# Editing an antibody Fv against an SCP2 domain-containing protein

The target was an SCP2 domain-containing protein: MYPLLSEDWIRQYAEVWKDNTKAIEGTKGLDMIVEMSVSDRDRAPVHIHVNNDGIIDYAGPKLDGKDPKFNLAAPAETWRKVATKEMGVRRAVTGPIKFKGSLATALRHFKGLEAALHQFADVPTDWDA

The starting Fv, with each chain numbered sequentially, was: VH: QVQLVQSGAEVKKPGASVKVSCKASGYTFTDYAMHWVRQAPGQGLEWMGYIDPEDGETNYHQNFKDRVTMTRDTSISTAYMELSRLRSDDTAVYYCARSISYPEPNDGIDPWGQGTTVTVSS VL: DIVMSQSPSSLSASVGDRVTITCKSSQSSSDDPDADLNLAWYQQKPGKSPKLLIYWALVLNSGVPDRFSGSGSGTDFTLTISSLQPEDFATYYCQQGEEYITFGQGTKLEIK

Predicted starting complex, target first:
Amino acid sequence: MYPLLSEDWIRQYAEVWKDNTKAIEGTKGLDMIVEMSVSDRDRAPVHIHVNNDGIIDYAGPKLDGKDPKFNLAAPAETWRKVATKEMGVRRAVTGPIKFKGSLATALRHFKGLEAALHQFADVPTDWDA
Amino acid sequence: QVQLVQSGAEVKKPGASVKVSCKASGYTFTDYAMHWVRQAPGQGLEWMGYIDPEDGETNYHQNFKDRVTMTRDTSISTAYMELSRLRSDDTAVYYCARSISYPEPNDGIDPWGQGTTVTVSS
Amino acid sequence: DIVMSQSPSSLSASVGDRVTITCKSSQSSSDDPDADLNLAWYQQKPGKSPKLLIYWALVLNSGVPDRFSGSGSGTDFTLTISSLQPEDFATYYCQQGEEYITFGQGTKLEIK
């Protein structure tokens, strides 16, 4: 079990991504750094870089001097509800997940975003840490 | 900026076919579904279907599936809607409109083309 | 097909009024936790193409004035114009988008 959105967690998330066809296909053309954090924990944000082919080629701590185009922050319980489909992704990104970024880009890649958020449930996660 | 520009008005006789074009610019044409919606004079909006320009797959409303063909030419970023065996009650303005998201084509459609008036009269 | 019923079919109101238009979907079997957000609103002025106002029931489209707002609850959805302006004379349509897109029959808003 890895603490949600810890460095070890995000590395495991990137390994799971390699087999997630929906996430890969849905994020082709994205080519951006995504910042994610747990807003009710004292844990630094993590970054992933999703390249133009929909592949994660970086997963780890916040990259200094890089501008993440997407920023997502939410309480641990919100992340869990979205991951387990208790809360739908549309509802989540209209408030419960604090989203910063181009809404047009998010809409264009919505199935990829949805697949990426659902993949949280495929990582062995300690939601209470 | 995203634009959809449609072909000009058409006058047809019953039994003929009409093919309306919709040229897209300002975005990657294959990344969004293209919808076709019509509006008879004084009436509401009637969804006809969409095409996914990436692979050419279509989803037609049941009322049109026997008479409508939606196609695209990705080399010129243009979608087409052809309606066959026209009747006088096919007289309408025909709009193309782009989905706002991908691959969820049905969350909303924006922008819309300017519309193409098709008049079917004997 | 899901049927979308709008109410009222038409209304007259004065500049500055608060206007509410409702849209009700026929009941459908859905396990989608976002089912109450699966709605869009459009404005159409005479002789013009429709414009998207609101998607996901409550998200304002870019460039739409903030006097427009949307809400949803189960199968009941509402478009509100908080202070009616002369340029808001139009017909308004709701749209749901499960497998097929279905439009409501429209609400014609006339300014007194």
């Amino acid at each position: 079990m890895y603490p949600l959105l810890s460095e070890d967690w995000i590395r495991q998330y990137a390994e799971v991504w390699k087999d997630n066809t929906k996430a890969i296909e849905g994020t082709k053309g994205l080519d951006m750094i995504v910042e994610m954090s747990v807003s009710d924990r004292d844990r630094a944000p993590v970054h992933i870089h999703v390249n133009n082919d929909g592949i994660i080629d970086y997963a780890g701590p916040k990259l200094d001097g890089k501008d993440p185009k997407f920023n997502l922050a939410a309480p641990a319980e919100t992340w869990r509800k979205v991951a387990t489909k208790e809360m739908g992704v549309r509802r989540a990104v209209t408030g419960p997940i604090k989203f910063k970024g181009s809404l047009a880009t998010a809409l264009r890649h919505f199935k990829g975003l949805e697949a990426a958020l659902h993949q949280f449930a495929d990582v062995p996660t300690d939601w209470d840490a | 900026q995203v634009q959809l520009v449609q072909s000009g008005a058409e006058v047809k006789k019953p039994g003929a076919s009409v093919k309306v074009s919709c040229k897209a610019s300002g975005y990657t044409f294959t990344d969004y579904a293209m919808h076709w919606v019509r509006q008879a004079p004084g009436q509401g909006l009637e969804w006809m279907g969409y095409i996914d320009p990436e692979d050419g797959e279509t989803n037609y409303h049941q009322n049109f599936k026997d008479r409508v063909t939606m196609t695209r030419d990705t080399s010129i970023s243009t979608a087409y809607m052809e309606l066959s065996r026209l009747r006088s009650d096919d007289t309408a303005v025909y709009y193309c409109a782009r989905s706002i998201s991908y691959p969820e084509p049905n969350d909303g459609i924006d922008p819309w083309g300017q519309g193409t008036t098709v008049t079917v009269s004997s | 097909d899901i049927v979308m019923s709008q109410s009222p079919s038409s209304l007259s109101a004065s500049v500055g009024d608060r206007v509410t238009i409702t849209c009700k979907s026929s009941q459908s079997s859905s396990d989608d936790p976002d089912a109450d957000l699966n709605l869009a609103w459009y404005q159409q002025k005479p002789g013009k193409s429709p414009k998207l106002l609101i998607y996901w029931a409550l998200v304002l489209n870019s460039g739409v004035p903030d006097r427009f707002s949307g809400s949803g609850s189960g199968t009941d959805f509402t478009l509100t114009i908080s202070s009616l302006q002369p340029e808001d004379f139009a017909t308004y349509y709701c749209q749901q988008g499960e497998e097929y897109i279905t439009f409501g029959q429209g609400t014609k808003l006339e300014i007194k």

All structures and binding outcomes described here were computed, not measured.

## 1. Light D36G

Light D36G, in CDR-L1, was predicted to bind worse than the starting design, which remained the incumbent. The aspartate had formed a salt bridge with target R91, whereas the glycine design could not be placed reliably on the target. Removing an acid from beside this basic residue, or loosening the loop with glycine, may have caused the loss.

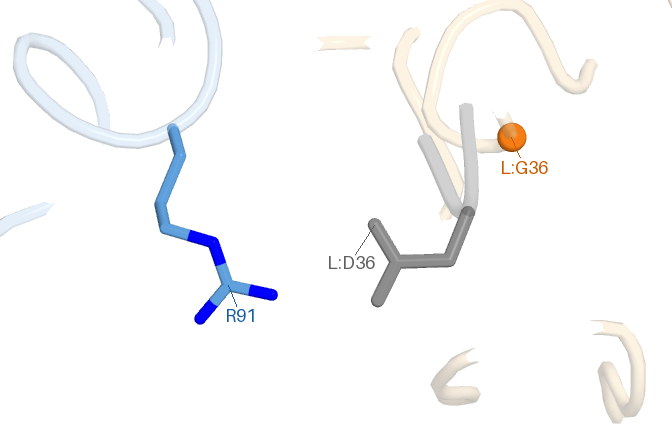
Light D36G is shown beside target R91, with the old side chain in gray, the new residue in orange and the target in blue. Dashes in these pictures mark polar contacts in a single prediction; the description keeps to bonds found in a majority of the models.

## 2. Heavy Y102R and light W56Y

Pairing heavy Y102R in CDR-H3 with light W56Y in CDR-L2 gave a predicted loss. Heavy Y102 had rested against target R108 and shared a backbone hydrogen bond with target L107, while light W56 had spanned target R90, V93, T94, L107 and F110. The new contacts were uncertain. Arginine may have been repelled by target R108, or tyrosine may have covered less of the surface beneath the tryptophan.

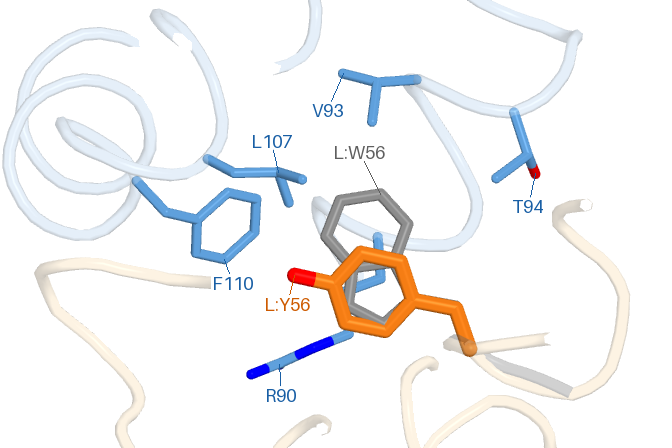
Light W56Y is overlaid on the incumbent's pose, with target R90, V93, T94, L107 and F110.

## 3. Heavy S101E and P103I

The design with heavy S101E and P103I, both in CDR-H3, ranked worse. The serine had lain against target L107 and the proline against target K111, but no dependable arrangement emerged for their replacements. A charged glutamate could suit a leucine neighbour poorly, and a branched isoleucine could reshape the loop. The two effects could not be separated.

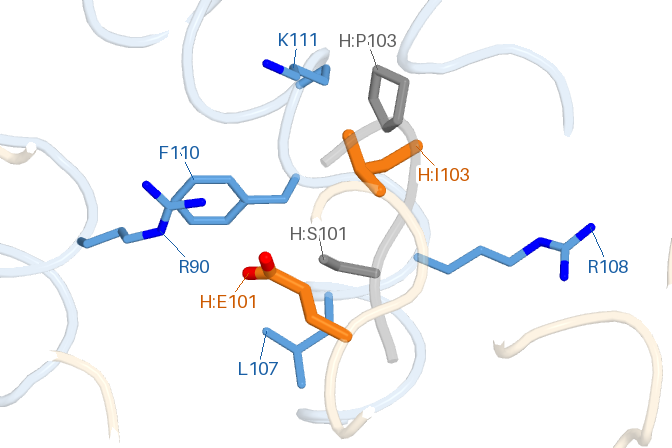
Heavy S101E and P103I are shown with target R90, L107, R108, F110 and K111.

## 4. Heavy Y102M and P103S

Heavy Y102M with P103S left predicted binding about the same, so the incumbent was kept. Methionine preserved the packing against target R108, though not the backbone hydrogen bond to target L107. Serine stayed against target K111 and added a hydrogen bond to its backbone.

Nearby, target L107 gained packing from heavy I100 and a hydrogen bond from heavy S101, and heavy E104 met target F110. Heavy D31 lost its salt bridge to target R108. These changes appeared to cancel.

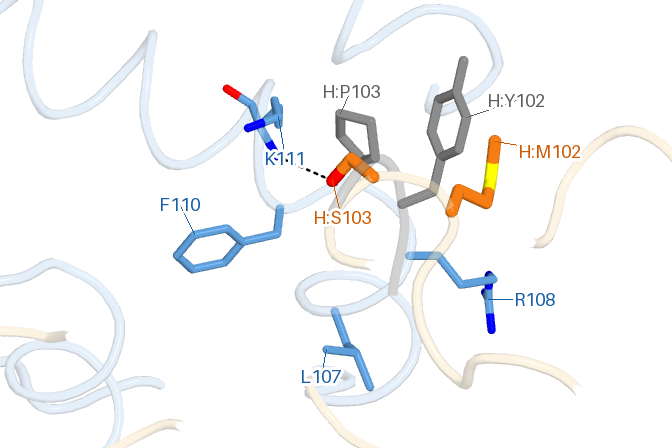
Heavy Y102M and P103S are shown with target L107, R108, F110 and K111.

## 5. Light P33V and V59L

A predicted loss followed light P33V in CDR-L1 and V59L in CDR-L2. The proline had sat against the target loop at M87 and G88, while light V59 had only grazed target T94 and L103. The edited complex was poorly defined. Proline's rigidity may have supported CDR-L1, although the larger leucine could also have been responsible.

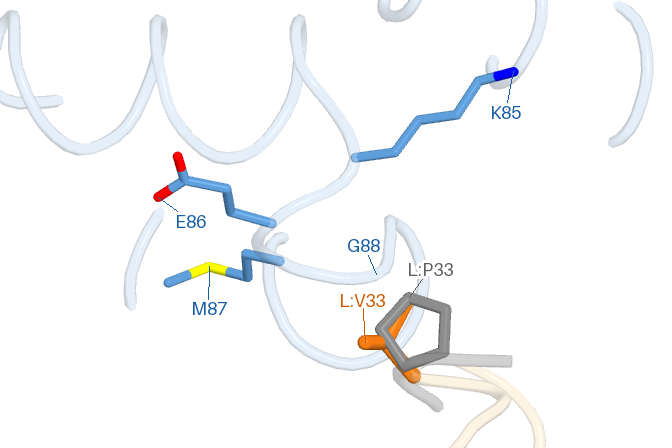
Light P33V is shown with target K85, E86, M87 and G88.

## 6. Heavy D31E and light Y55A

With heavy D31E in CDR-H1 and light Y55A in the framework, the Fv was predicted to bind worse. Heavy D31 had formed a salt bridge with target R108, and light Y55 had leaned on target L107. Neither replacement could be located with confidence. Glutamate kept the charge while alanine removed a whole ring, making lost packing a plausible but unproven cause.

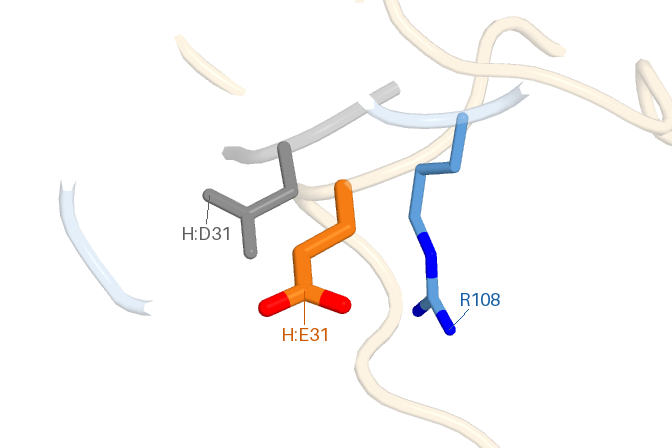
Heavy D31E is shown beside target R108.

## 7. Heavy D31N and Y32L

Heavy D31N and Y32L, neighbours in CDR-H1, together ranked worse. Both original residues had touched target R108, and the edited Fv had no well-defined position. Asparagine lacks the charge for a salt bridge, and leucine lacks an aromatic face for arginine to lie against, so either edit may have contributed.

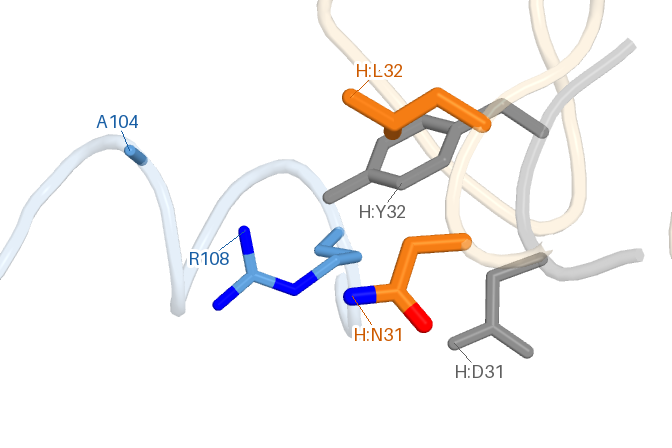
Heavy D31N and Y32L are shown with target A104 and R108.

## 8. Light Y55F and L58D

Light Y55F with L58D produced a predicted loss. The framework tyrosine had contacted target L107, and the CDR-L2 leucine had contacted target T94. What replaced these contacts was unclear. Phenylalanine retained the ring, so a charge at a packing position was the more obvious suspect, though a role for the tyrosine hydroxyl could not be excluded.

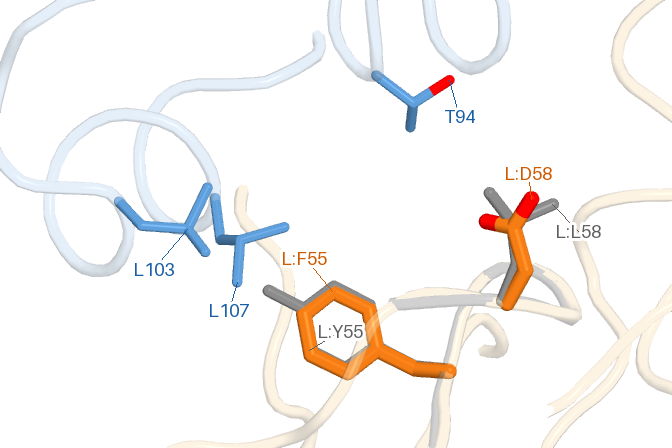
Light Y55F and L58D are overlaid on the incumbent's pose, with target T94, L103 and L107.

## 9. Heavy I100F

The single CDR-H3 edit heavy I100F was predicted to bind worse. Isoleucine had only brushed target L107, and the phenylalanine design gave no trustworthy complex, so the contacts did not explain the result. The larger ring may have fitted the loop poorly.

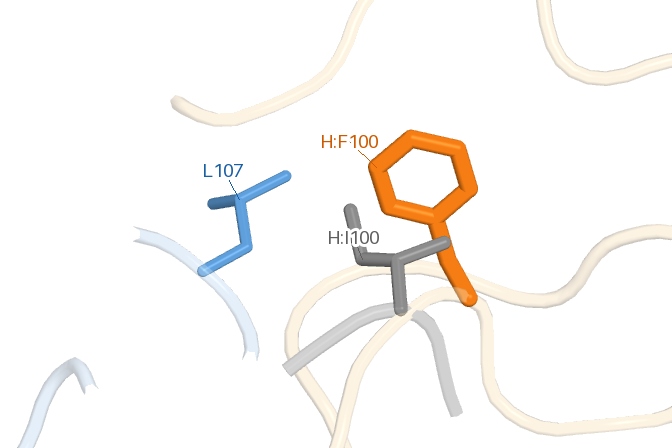
Heavy I100F is shown beside target L107.

## 10. Light L37D and W56I

Light L37D in CDR-L1 with W56I in CDR-L2 ranked far worse, leaving the starting design as the incumbent. The leucine had lain against target R90 and R91, and the tryptophan had reached from target R90 across to L107 and F110. Although aspartate might have attracted the arginines, no reliable binding geometry emerged. Shrinking both side chains probably removed too much packing surface.

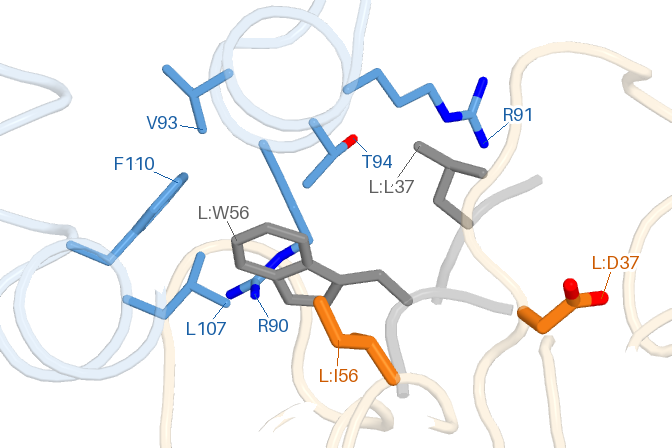
Light L37D and W56I are shown with target R90, R91, V93, T94, L107 and F110.

## 11. Heavy P103D and light A35S

Heavy P103D with light A35S gave a predicted gain, and this design became the incumbent. Where proline had simply rested on target K111, aspartate lay against target F110 and K111 and hydrogen-bonded to their backbones. Its own backbone also bonded to target K111. In CDR-L1, alanine had made no consistent contact, and serine only skimmed target R90.

Heavy S101 exchanged packing against target L107 for a hydrogen bond to its backbone. Heavy E104 gave up its packing and salt bridge with target K111 and moved against target F110. The aspartate, well suited to accepting bonds from backbone amides, seemed the likelier contributor, but neither edit was tested alone.

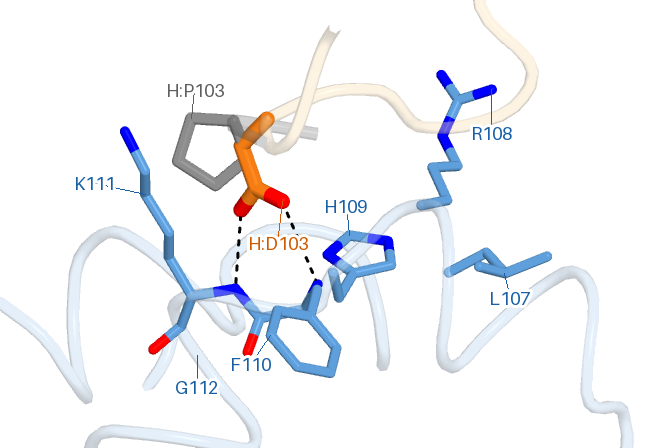
Heavy P103D is shown with the target stretch from L107 to G112.

## 12. Heavy D107E and light D34H

Heavy D107E in CDR-H3 with light D34H in CDR-L1 brought a large predicted loss and was not retained. In the incumbent, heavy D107 had formed a salt bridge with target R90. Light D34 had hydrogen-bonded to target V89, R90 and H118, close to the like charge of target E114. The new geometry was unresolved. Lengthening one acid and replacing the other with a ring may have disrupted the polar network around target R90.

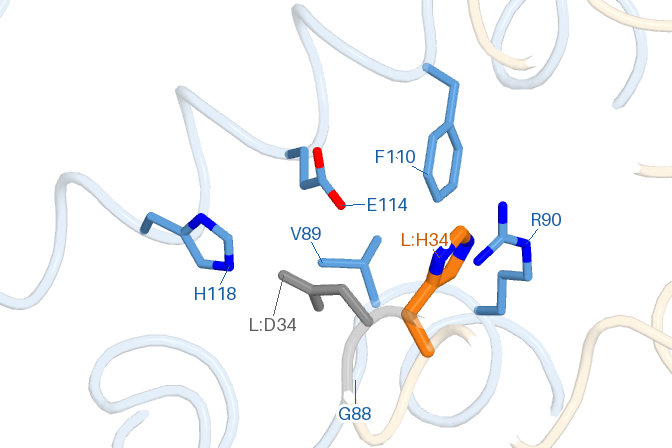
Light D34H is overlaid on the incumbent's pose, with target G88, V89, R90, F110, E114 and H118.

## 13. Heavy E104D and light L37Q

The design carrying heavy E104D and light L37Q was predicted to bind far worse, and the incumbent stood. The CDR-H3 glutamate had bridged to target R90 and touched target F110, near target E114. Light L37 had packed against target R90 and R91. With the edited Fv's placement in doubt, the cause could only be inferred: aspartate may have kept the repulsion from target E114 with less reach, while glutamine made a packing position polar.

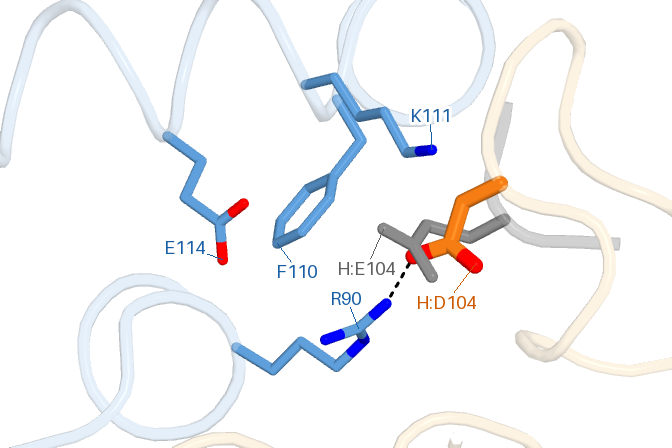
Heavy E104D is shown with target R90, F110, K111 and E114.

## 14. Heavy E104L and light L37Y

Heavy E104L with light L37Y ranked better, and both edits were carried forward. Leucine kept the contact with target F110, shedding both the salt bridge to target R90 and the like-charge approach to target E114. Tyrosine preserved the packing against target R90 and R91.

Packing returned between heavy S101 and target L107, and between light L58 and target T94. The hydrogen bond from the heavy D103 backbone to target K111 disappeared, as did that from light D34 to target V89. A nonpolar neighbour for phenylalanine and an aromatic face for the arginines could each have helped.

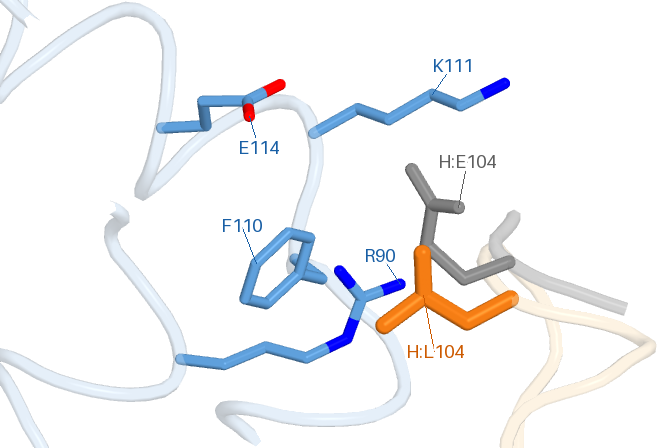
Heavy E104L is shown with target R90, F110, K111 and E114.

## 15. Heavy Y102P

Heavy Y102P alone yielded a large predicted gain and became part of the incumbent. By this stage the tyrosine had no persistent target contact, whereas proline nestled against target R108. In CDR-L1, light D34 gained a salt bridge with target K81 and packing against target M87, leaving target E114 and losing its backbone bond to target R90. Light D36 met target G88 but lost its salt bridge with target R91. Proline may have held CDR-H3 in a shape that let the whole Fv settle differently.

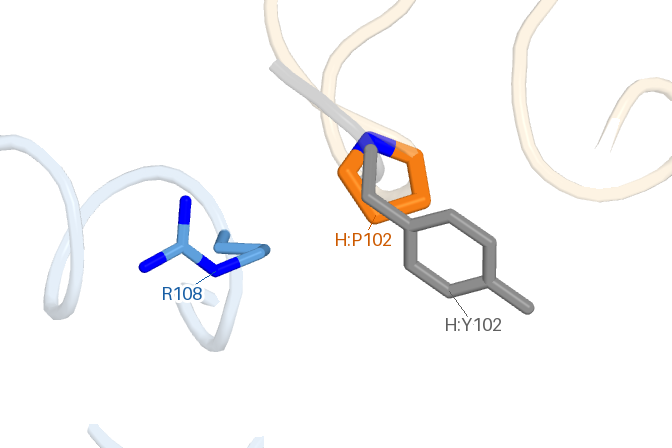
Heavy Y102P is shown beside target R108.

## The final design and the target's preferences

Design 15 was the best overall and was predicted to bind far better than the start, with a confidently modelled interface. It carried heavy Y102P, P103D and E104L, and light A35S and L37Y.

Its sequence was: VH: QVQLVQSGAEVKKPGASVKVSCKASGYTFTDYAMHWVRQAPGQGLEWMGYIDPEDGETNYHQNFKDRVTMTRDTSISTAYMELSRLRSDDTAVYYCARSISPDLPNDGIDPWGQGTTVTVSS VL: DIVMSQSPSSLSASVGDRVTITCKSSQSSSDDPDSDYNLAWYQQKPGKSPKLLIYWALVLNSGVPDRFSGSGSGTDFTLTISSLQPEDFATYYCQQGEEYITFGQGTKLEIK

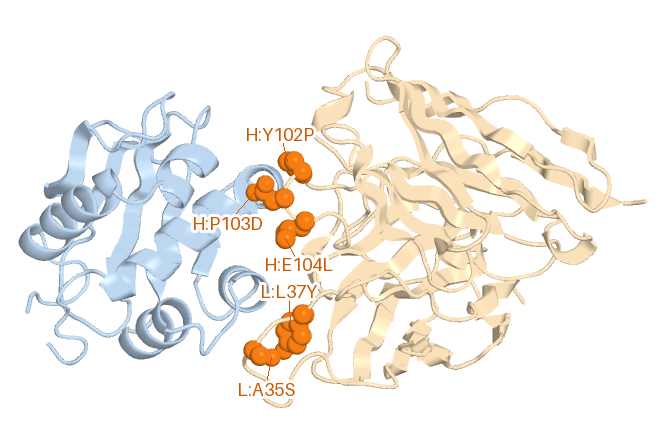
The final complex is shown with the target in pale blue, the binder in pale orange and the side chains that differ from the start as orange spheres.

Along the helical stretch from target L107 to K111, the predictions favored proline at heavy 102, a small hydrogen-bonding aspartate at heavy 103 and a nonpolar leucine at heavy 104, with heavy I100 and S101 retained against target L107. Only the proline's benefit was isolated, and only after its neighbours had changed.

Around target K81, R90 and R91, the predictions favored short acids together with aromatic packing. Light D34 paired with target K81, light D36 and heavy D107 paired with target R90, and light Y37 lay against and hydrogen-bonded to target R91. Broad, largely nonpolar cover of target T94, L107 and F110 came from light Y55, W56, L58 and V59.

The predictions argued against glycine at light 36 and phenylalanine at heavy 100. Less certainly, because the edits were paired, they disfavored smaller side chains at light 55 and 56, aspartate or glutamine at light 37, aspartate at light 58 or heavy 104, and changes to light D34 and heavy D107. Although the site was rich in basic residues, the predictions favored acids only at particular positions, with nonpolar and aromatic packing preserved between them.